Scientist: How does a small protein grip a site crowded with charged side chains, with only scattered nonpolar patches between them? The target is shikimate kinase from Balneolaceae, and the binder is a 65-residue minibinder.

The target sequence is: MNVNIKPIKQAVFLCGMMGSGKTTVGKELAKLLNVSFHDLDRLIEQRTGNSIPEIFKTEGEEAFRKIERETILDVTASLSGVIALGGGSLQNQHLTDHIKLNGWLVFIQTPIDDIAERLHRKDGRPMIAENSAEKSDLFDKISSLMEQRIPYYSQAHLTIKTGDLTPPKIAAVIVDKLAFYEQRHRS

The starting binder is: MSDNEYVVDMEVELPDGRVVEARVYRDADDDDLYWAVEVRADGTVDEDSYVAVSDLSDIPALLAN

Backbone model:
Amino acid sequence: MNVNIKPIKQAVFLCGMMGSGKTTVGKELAKLLNVSFHDLDRLIEQRTGNSIPEIFKTEGEEAFRKIERETILDVTASLSGVIALGGGSLQNQHLTDHIKLNGWLVFIQTPIDDIAERLHRKDGRPMIAENSAEKSDLFDKISSLMEQRIPYYSQAHLTIKTGDLTPPKIAAVIVDKLAFYEQRHRS
Amino acid sequence: MSDNEYVVDMEVELPDGRVVEARVYRDADDDDLYWAVEVRADGTVDEDSYVAVSDLSDIPALLAN
Repeated sequence: MNVNIKPIKQAVFLCGMMGSGKTTVGKELAKLLNVSFHDLDRLIEQRTGNSIPEIFKTEGEEAFRKIERETILDVTASLSGVIALGGGSLQNQHLTDHIKLNGWLVFIQTPIDDIAERLHRKDGRPMIAENSAEKSDLFDKISSLMEQRIPYYSQAHLTIKTGDLTPPKIAAVIVDKLAFYEQRHRS
Repeated sequence: MSDNEYVVDMEVELPDGRVVEARVYRDADDDDLYWAVEVRADGTVDEDSYVAVSDLSDIPALLAN
């Protein structure tokens, strides 16, 4: 396959659950596309000078959501690159529509079992607490969050099931699918 | 061993109406991952309440049980 990698004309947004690998995949994708990589939460913190938890504490959720929306609007107007969204960023239909009109939305779908395992290993609690009951409880919490978010994630232009693929291979698949999608559906 | 970074203590109202204090940490390796834990009235953390968080609005539901 002889493919010329060209600068994308629009931003590529990655969505998916925490622990899905969005950041790692996003960095690899940005390398392949020769564009910058950005994390939305870091952009918000850079714009405000405050951490997101501090914003929630001092100004509340409504203020945070306004800042989040304004940041996404600025990114779609002025930035070309790969942007990893926060896990809950798409819980607004208007924002989801705006992203899809102004860029590519790609859902990184990692099996819930894999997400639960990754987060369990990062938990840091003693190994004696490692048992099937704790892992099952984490799985249930992740499943419940996914159920709330799937109505938005499933609206992505592309869904990539990660399976056993490495982040570089996932990024390569995204490039191939975006190129194929543009050839078939672009007017 | 990498240590998560303490960020803030914040009050949250759980679905059952209890108001608890949640201690929030940023994950050492992942910028969009946080951890929250309930802080008891005596100032100690409830280690069994420790949960992964990607959106802080989810903390009440995640700490509930």

Colleague: It has to match both kinds of chemistry at once. Every structure and binding outcome here is computed, not measured. Each step is compared with the reference, meaning the best design so far.

Scientist: The first step puts lysine in place of Val7, leucine in place of Arg26, tyrosine in place of Asp30 and lysine in place of Asp55. On the binder's strands, Val7 touches target Pro53 and Arg26 pairs with target Glu45. In its loops, Asp30 grazes target Thr23, while Asp55 pairs with target Arg65 and rests against Gly88. Is the result likely to be stickier?

Colleague: No, it is predicted to be far less sticky, with no reliable bound position. Removing salt bridges and facing Arg65 with a positive charge may explain this, but no single substitution can be blamed.

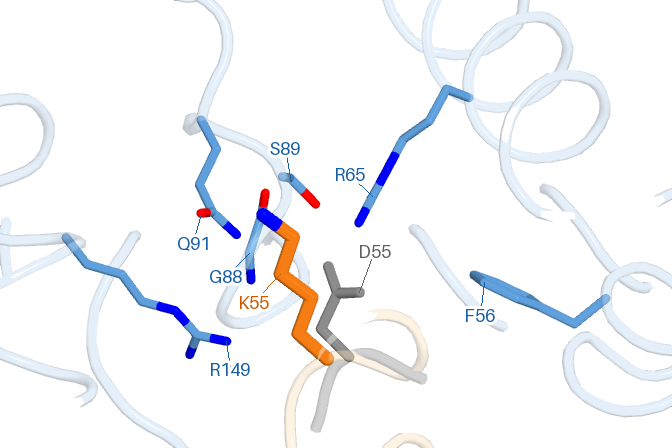
Lysine in place of Asp55, laid onto the earlier pose, with the old side chain gray, the new one orange and target residues, including Arg65 and Gly88, blue. Throughout, dashed lines are the polar contacts of just the one model drawn; only those that persist from model to model count as bonds in the text.

Scientist: Ala61, in the binder's helix, has no steady target contact. How does phenylalanine in place of Ala61 alter recognition?

Colleague: Predicted recognition improves, and this becomes the reference. The ring lies against target Lys141, Ser144 and Leu145, probably covering surface that alanine cannot reach, although binder Ala52 loses touch with target Met18.

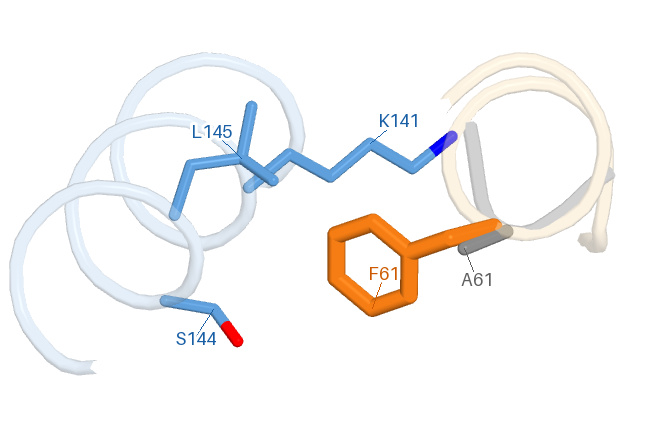
Phenylalanine in place of Ala61, with target Lys141, Ser144 and Leu145.

Scientist: Next come loop substitutions: glutamine in place of Asp27, asparagine in place of Tyr50, tyrosine in place of Ser54 and leucine in place of Asp55. Asp27 pairs with target Lys122, Tyr50 touches target Asp123 and Arg125, Ser54 meets target Met18, and Asp55 holds target Arg65. Is this binder weaker or stronger?

Colleague: Weaker, by prediction, and it sits differently. Gln27 and Leu55 have no steady partners, Asn50 meets target Met127, and Tyr54 only brushes target Leu119. The lost salt bridges are a plausible cause.

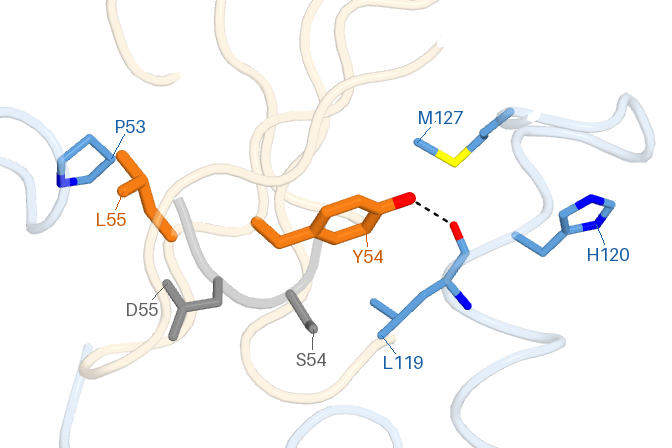
Tyrosine in place of Ser54 and leucine in place of Asp55, with the old binder laid onto the new pose near target Leu119 and Met127.

Scientist: Binder loop residue Asp48 sits near the like charge of target Glu134. Is methionine in place of Asp48 one to keep or drop?

Colleague: Drop it; modelled binding is about the same. Methionine touches target Ile128, and binder Ser57 gains target Phe56, but Asp55 leaves target Gly88. The gains and losses may cancel.

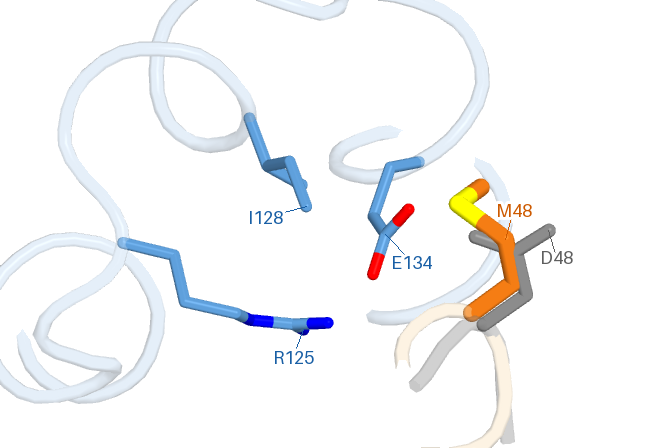
Methionine in place of Asp48, with target Arg125, Ile128 and Glu134.

Scientist: Now take glutamate in place of Asp32, lysine in place of Leu33, leucine in place of Ala52 and threonine in place of Ser54. In the loops, Asp32 pairs with target Lys22 near Asp39, Leu33 touches target Met18, Leu119 and Lys122, and Ser54 meets Met18. Strand residue Ala52 touches Leu119. Will the binder engage more strongly?

Colleague: No, far less strongly in the prediction, which finds no dependable pose. Putting a charge against nonpolar Met18 and Leu119 could contribute, as could crowding.

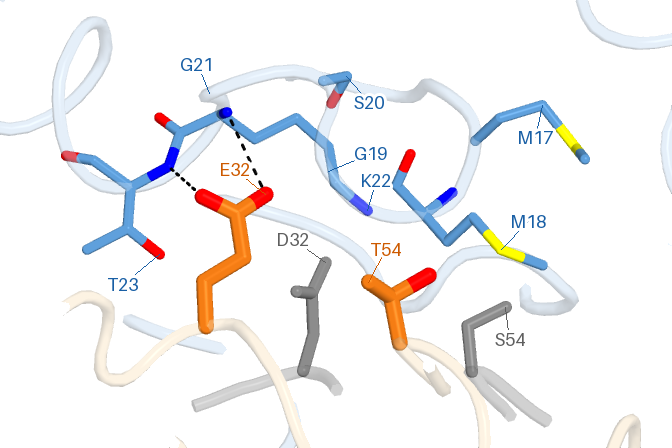
Glutamate in place of Asp32 and threonine in place of Ser54, with target Met18, Lys22 and Thr23.

Scientist: Consider phenylalanine in place of Leu33, asparagine in place of Tyr34, histidine in place of Leu56 and glutamine in place of Ser57. Leu33 has those same partners, and strand residue Tyr34 touches target Pro53. In the helix, Leu56 covers target Ile52, Pro53 and Phe56, while Ser57 touches target Glu61 and hydrogen-bonds to Arg65. Is affinity expected to increase?

Colleague: No, a decrease is expected, and the pose shifts. Phe33 and Asn34 lose steady contact, His56 keeps leucine's neighbours, and Gln57 touches Arg65 without the hydrogen bond. Binder Asp31 also loses its salt bridge to target Arg42. New contacts elsewhere apparently fail to compensate.

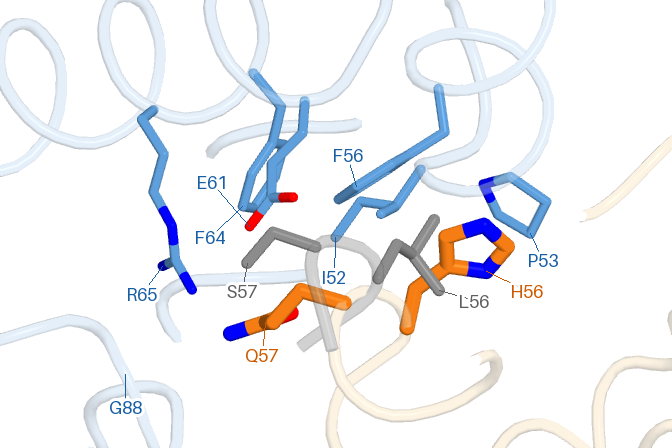
Glutamine in place of Ser57 and histidine in place of Leu56, with target Ile52, Pro53, Phe56 and Arg65.

Scientist: Binder Ser54 rests against target Met18. Is aspartate in place of Ser54 likely to make the binder stickier?

Colleague: Yes, it is predicted to be far stickier, and becomes the reference. Aspartate still touches Met18, hydrogen-bonds to its backbone and forms a salt bridge with target Arg149. A short carboxylate seems well suited to reach both.

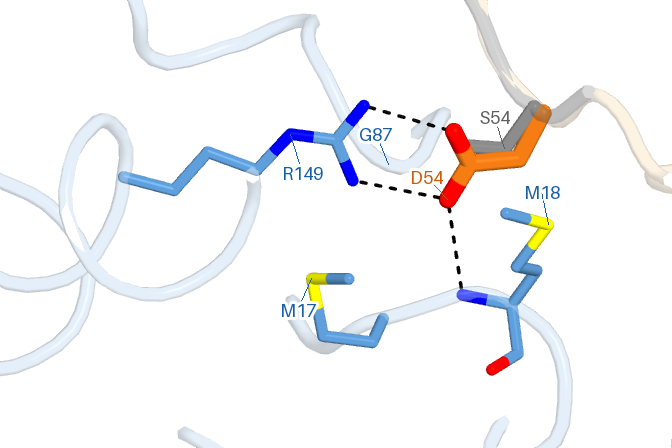
Aspartate in place of Ser54, with target Met18, Gly87 and Arg149.

Scientist: Near the binder's end, the backbone of Ala64 hydrogen-bonds to target Lys141. How does serine in place of Ala64 alter recognition?

Colleague: Computed recognition is essentially unchanged, so the reference stays. The bond persists, presumably because it needs no particular side chain.

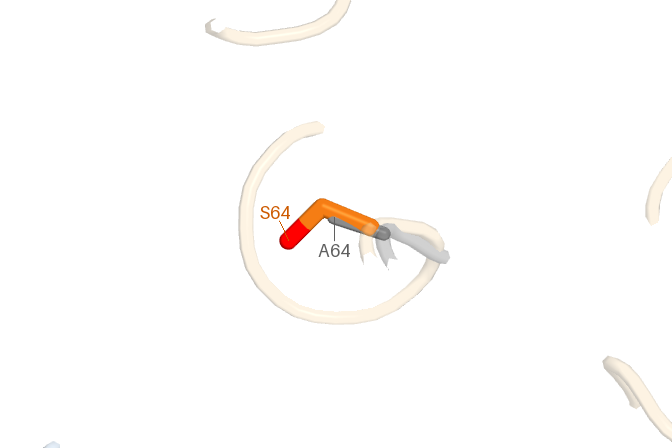
Serine in place of Ala64, with no target residue close enough to be drawn.

Scientist: Binder Leu56 covers target Ile52, Pro53 and Phe56. Might you tell me whether arginine in place of Leu56 weakens or strengthens binding?

Colleague: Predicted binding is far weaker, and no convincing pose emerges. That nonpolar patch probably cannot repay the cost of stripping water from a charged group.

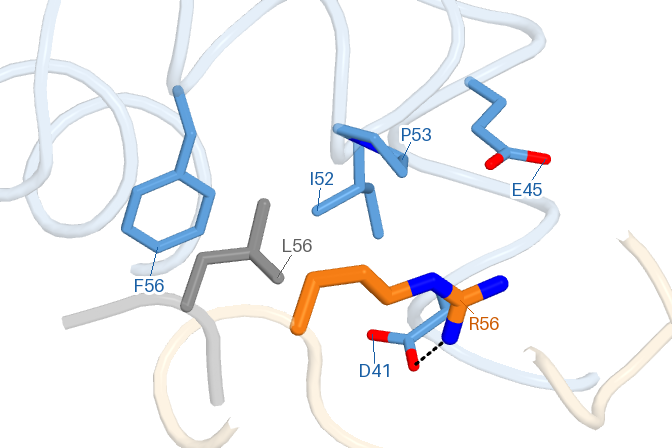
Arginine in place of Leu56, with target Ile52, Pro53 and Phe56.

Scientist: Binder Ser57 touches target Glu61 and hydrogen-bonds to Arg65. Is asparagine in place of Ser57 worth keeping?

Colleague: No, drop it; predicted binding declines. Asparagine hydrogen-bonds to Glu61 instead, which suggests that serine's link to Arg65 is the more useful one.

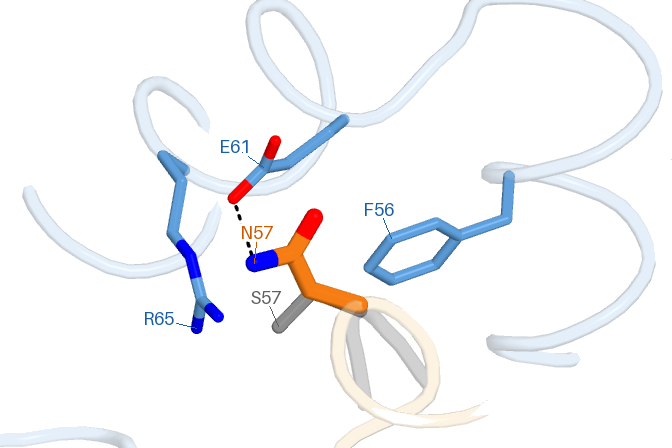
Asparagine in place of Ser57, with target Phe56, Glu61 and Arg65.

Scientist: This step combines glycine in place of Asp32, tryptophan in place of Tyr34, methionine in place of Leu56 and serine in place of Ala64. Asp32 now lies near target Asp39 and Asp41, Tyr34 touches target Pro53, Leu56 covers the nonpolar patch, and Ala64 bonds to target Lys141. Will the binder engage more strongly?

Colleague: Yes, more strongly as modelled, and all four enter the reference. The Gly32 backbone hydrogen-bonds to Asp39. Trp34 hydrogen-bonds to Asp41 and spreads over target Ile52 and Pro53. Met56 touches Pro53 and Phe56, and Ser64 keeps the backbone bond. Less repulsion and a larger ring may both help, but only the serine has a separate comparison, where it is neutral.

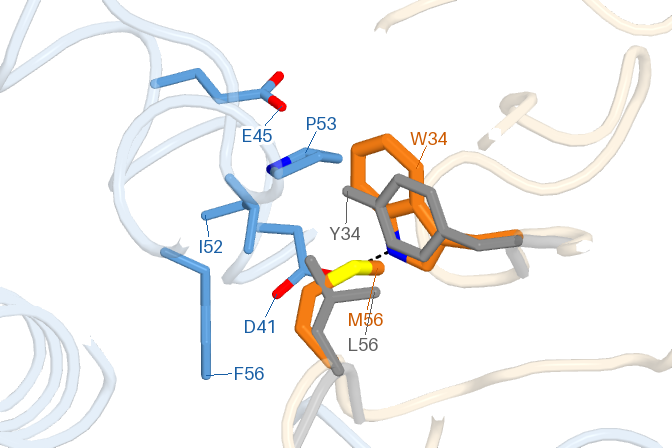
Tryptophan in place of Tyr34 and methionine in place of Leu56, with target Asp41, Ile52, Pro53 and Phe56.

Scientist: Binder helix residue Leu62 leans on target Lys141 and hydrogen-bonds to it through the backbone. Is methionine in place of Leu62 expected to increase affinity?

Colleague: No real change is expected, so leucine stays. Methionine keeps both interactions, so either nonpolar side chain seems adequate.

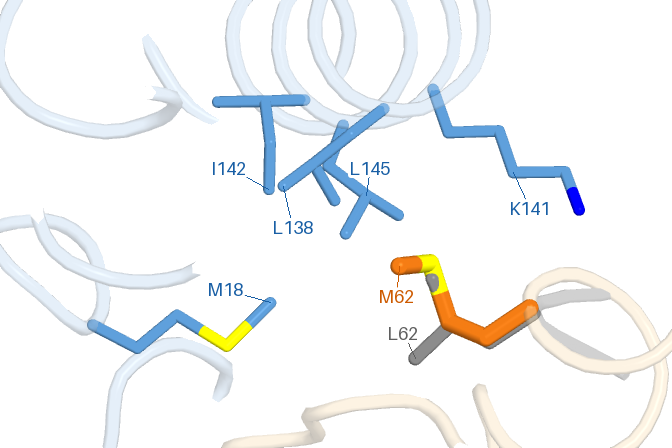
Methionine in place of Leu62, with target Leu138, Lys141 and Leu145.

Scientist: Val24, on the binder's second strand, touches target Pro53. Is isoleucine in place of Val24 likely to be stickier?

Colleague: No, predicted binding is about the same, and valine stays. Isoleucine meets the same proline, and its extra carbon finds no new partner.

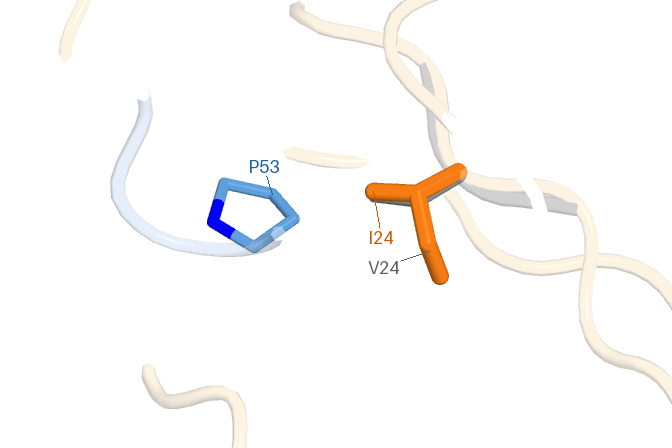
Isoleucine in place of Val24, with target Pro53.

Scientist: Binder Met56 lies against target Pro53 and Phe56. How does arginine in place of Met56 alter recognition?

Colleague: Predicted recognition worsens greatly. Arginine touches the same residues, so the contacts alone don't explain it. As before, burying a charge is the likely cost.

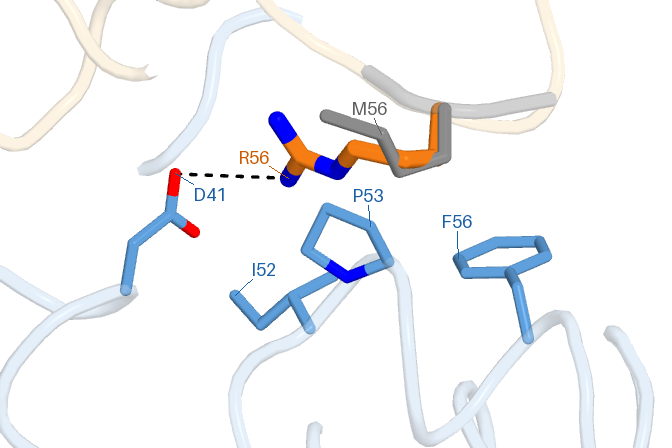
Arginine in place of Met56, with target Ile52, Pro53 and Phe56.

Scientist: Take glutamine in place of Asp9, phenylalanine in place of Val24, arginine in place of Glu47 and tyrosine in place of Asp55. Strand residue Asp9 and loop residue Glu47 make backbone hydrogen bonds to target Lys57 and Arg125, respectively. Val24 touches target Pro53, and Asp55 pairs with target Arg65. Is this binder weaker or stronger?

Colleague: Far weaker, by prediction. Gln9 and Phe24 keep their partners, but Arg47 only skims Arg125. Tyr55 spreads widely and hydrogen-bonds to target Arg65 and Glu68, yet the salt bridge is gone. Losing acids near target arginines may outweigh the added contact, though the effects cannot be separated.

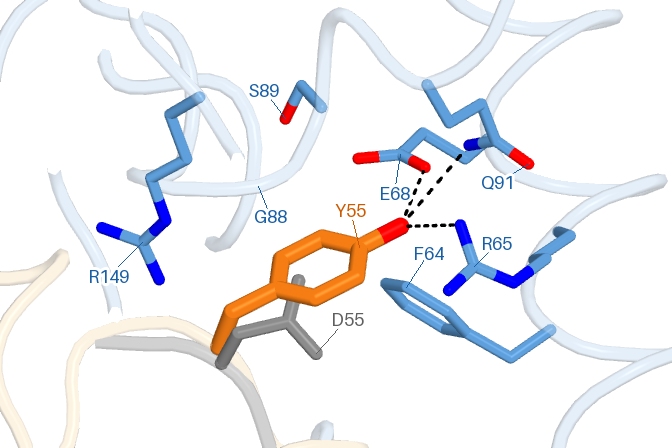
Tyrosine in place of Asp55, with target Phe64, Arg65, Glu68 and Gly88.

Scientist: Binder loop residue Asp31 touches target Asp39 and pairs with Arg42. Would passing over serine in place of Asp31 mean missing a better binder?

Colleague: No, computed binding is about the same. Serine makes a backbone hydrogen bond to target Thr23, and binder Asp30 gains a salt bridge with target Lys27, perhaps offsetting the one lost.

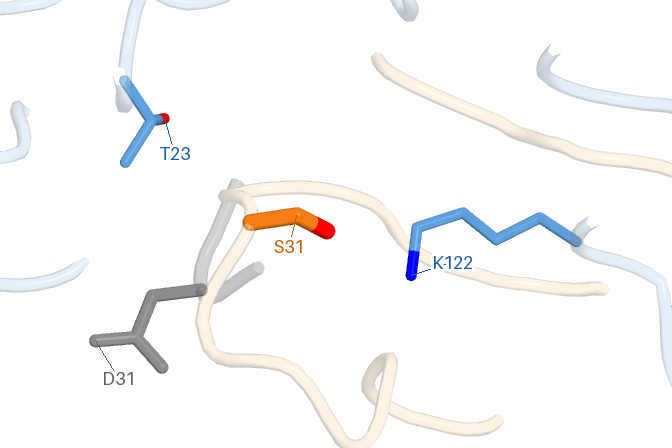
Serine in place of Asp31, with the old binder laid onto the new pose near target Thr23 and Lys122.

Scientist: Which design is best overall?

Colleague: The one carrying Gly32, Trp34, Asp54, Met56, Phe61 and Ser64. It is predicted to bind far better than the start, with a confidently modelled interface.

Its sequence is: MSDNEYVVDMEVELPDGRVVEARVYRDADDDGLWWAVEVRADGTVDEDSYVAVDDMSDIPFLLSN

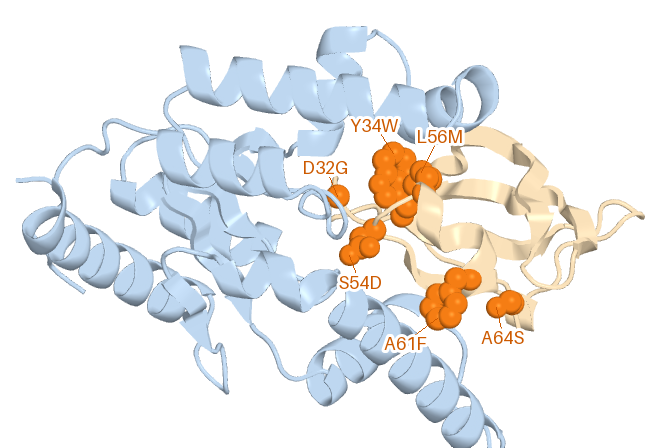
The whole final complex, with the target pale blue, the binder pale orange and side chains that differ from the start as orange spheres.

Scientist: So what does this target want from a binder?

Colleague: The predictions favor acids facing its arginines and nonpolar side chains on its nonpolar patches. The clearest evidence is for aspartate at binder position 54, reaching target Met18 and Arg149, and phenylalanine at 61, against target Lys141 and Leu145. They also favor leucine or methionine at 56, over target Pro53 and Phe56, and serine at 57, bonded to target Arg65. Glycine at 32, leucine at 33, tryptophan at 34 and aspartate at 55 have support only from combined substitutions. Positions 24, 31, 48, 62 and 64 tolerate their single substitutions without gain. What the predictions disfavor is arginine at 56, a longer amide at 57 and, less certainly, giving up the salt bridge at 55.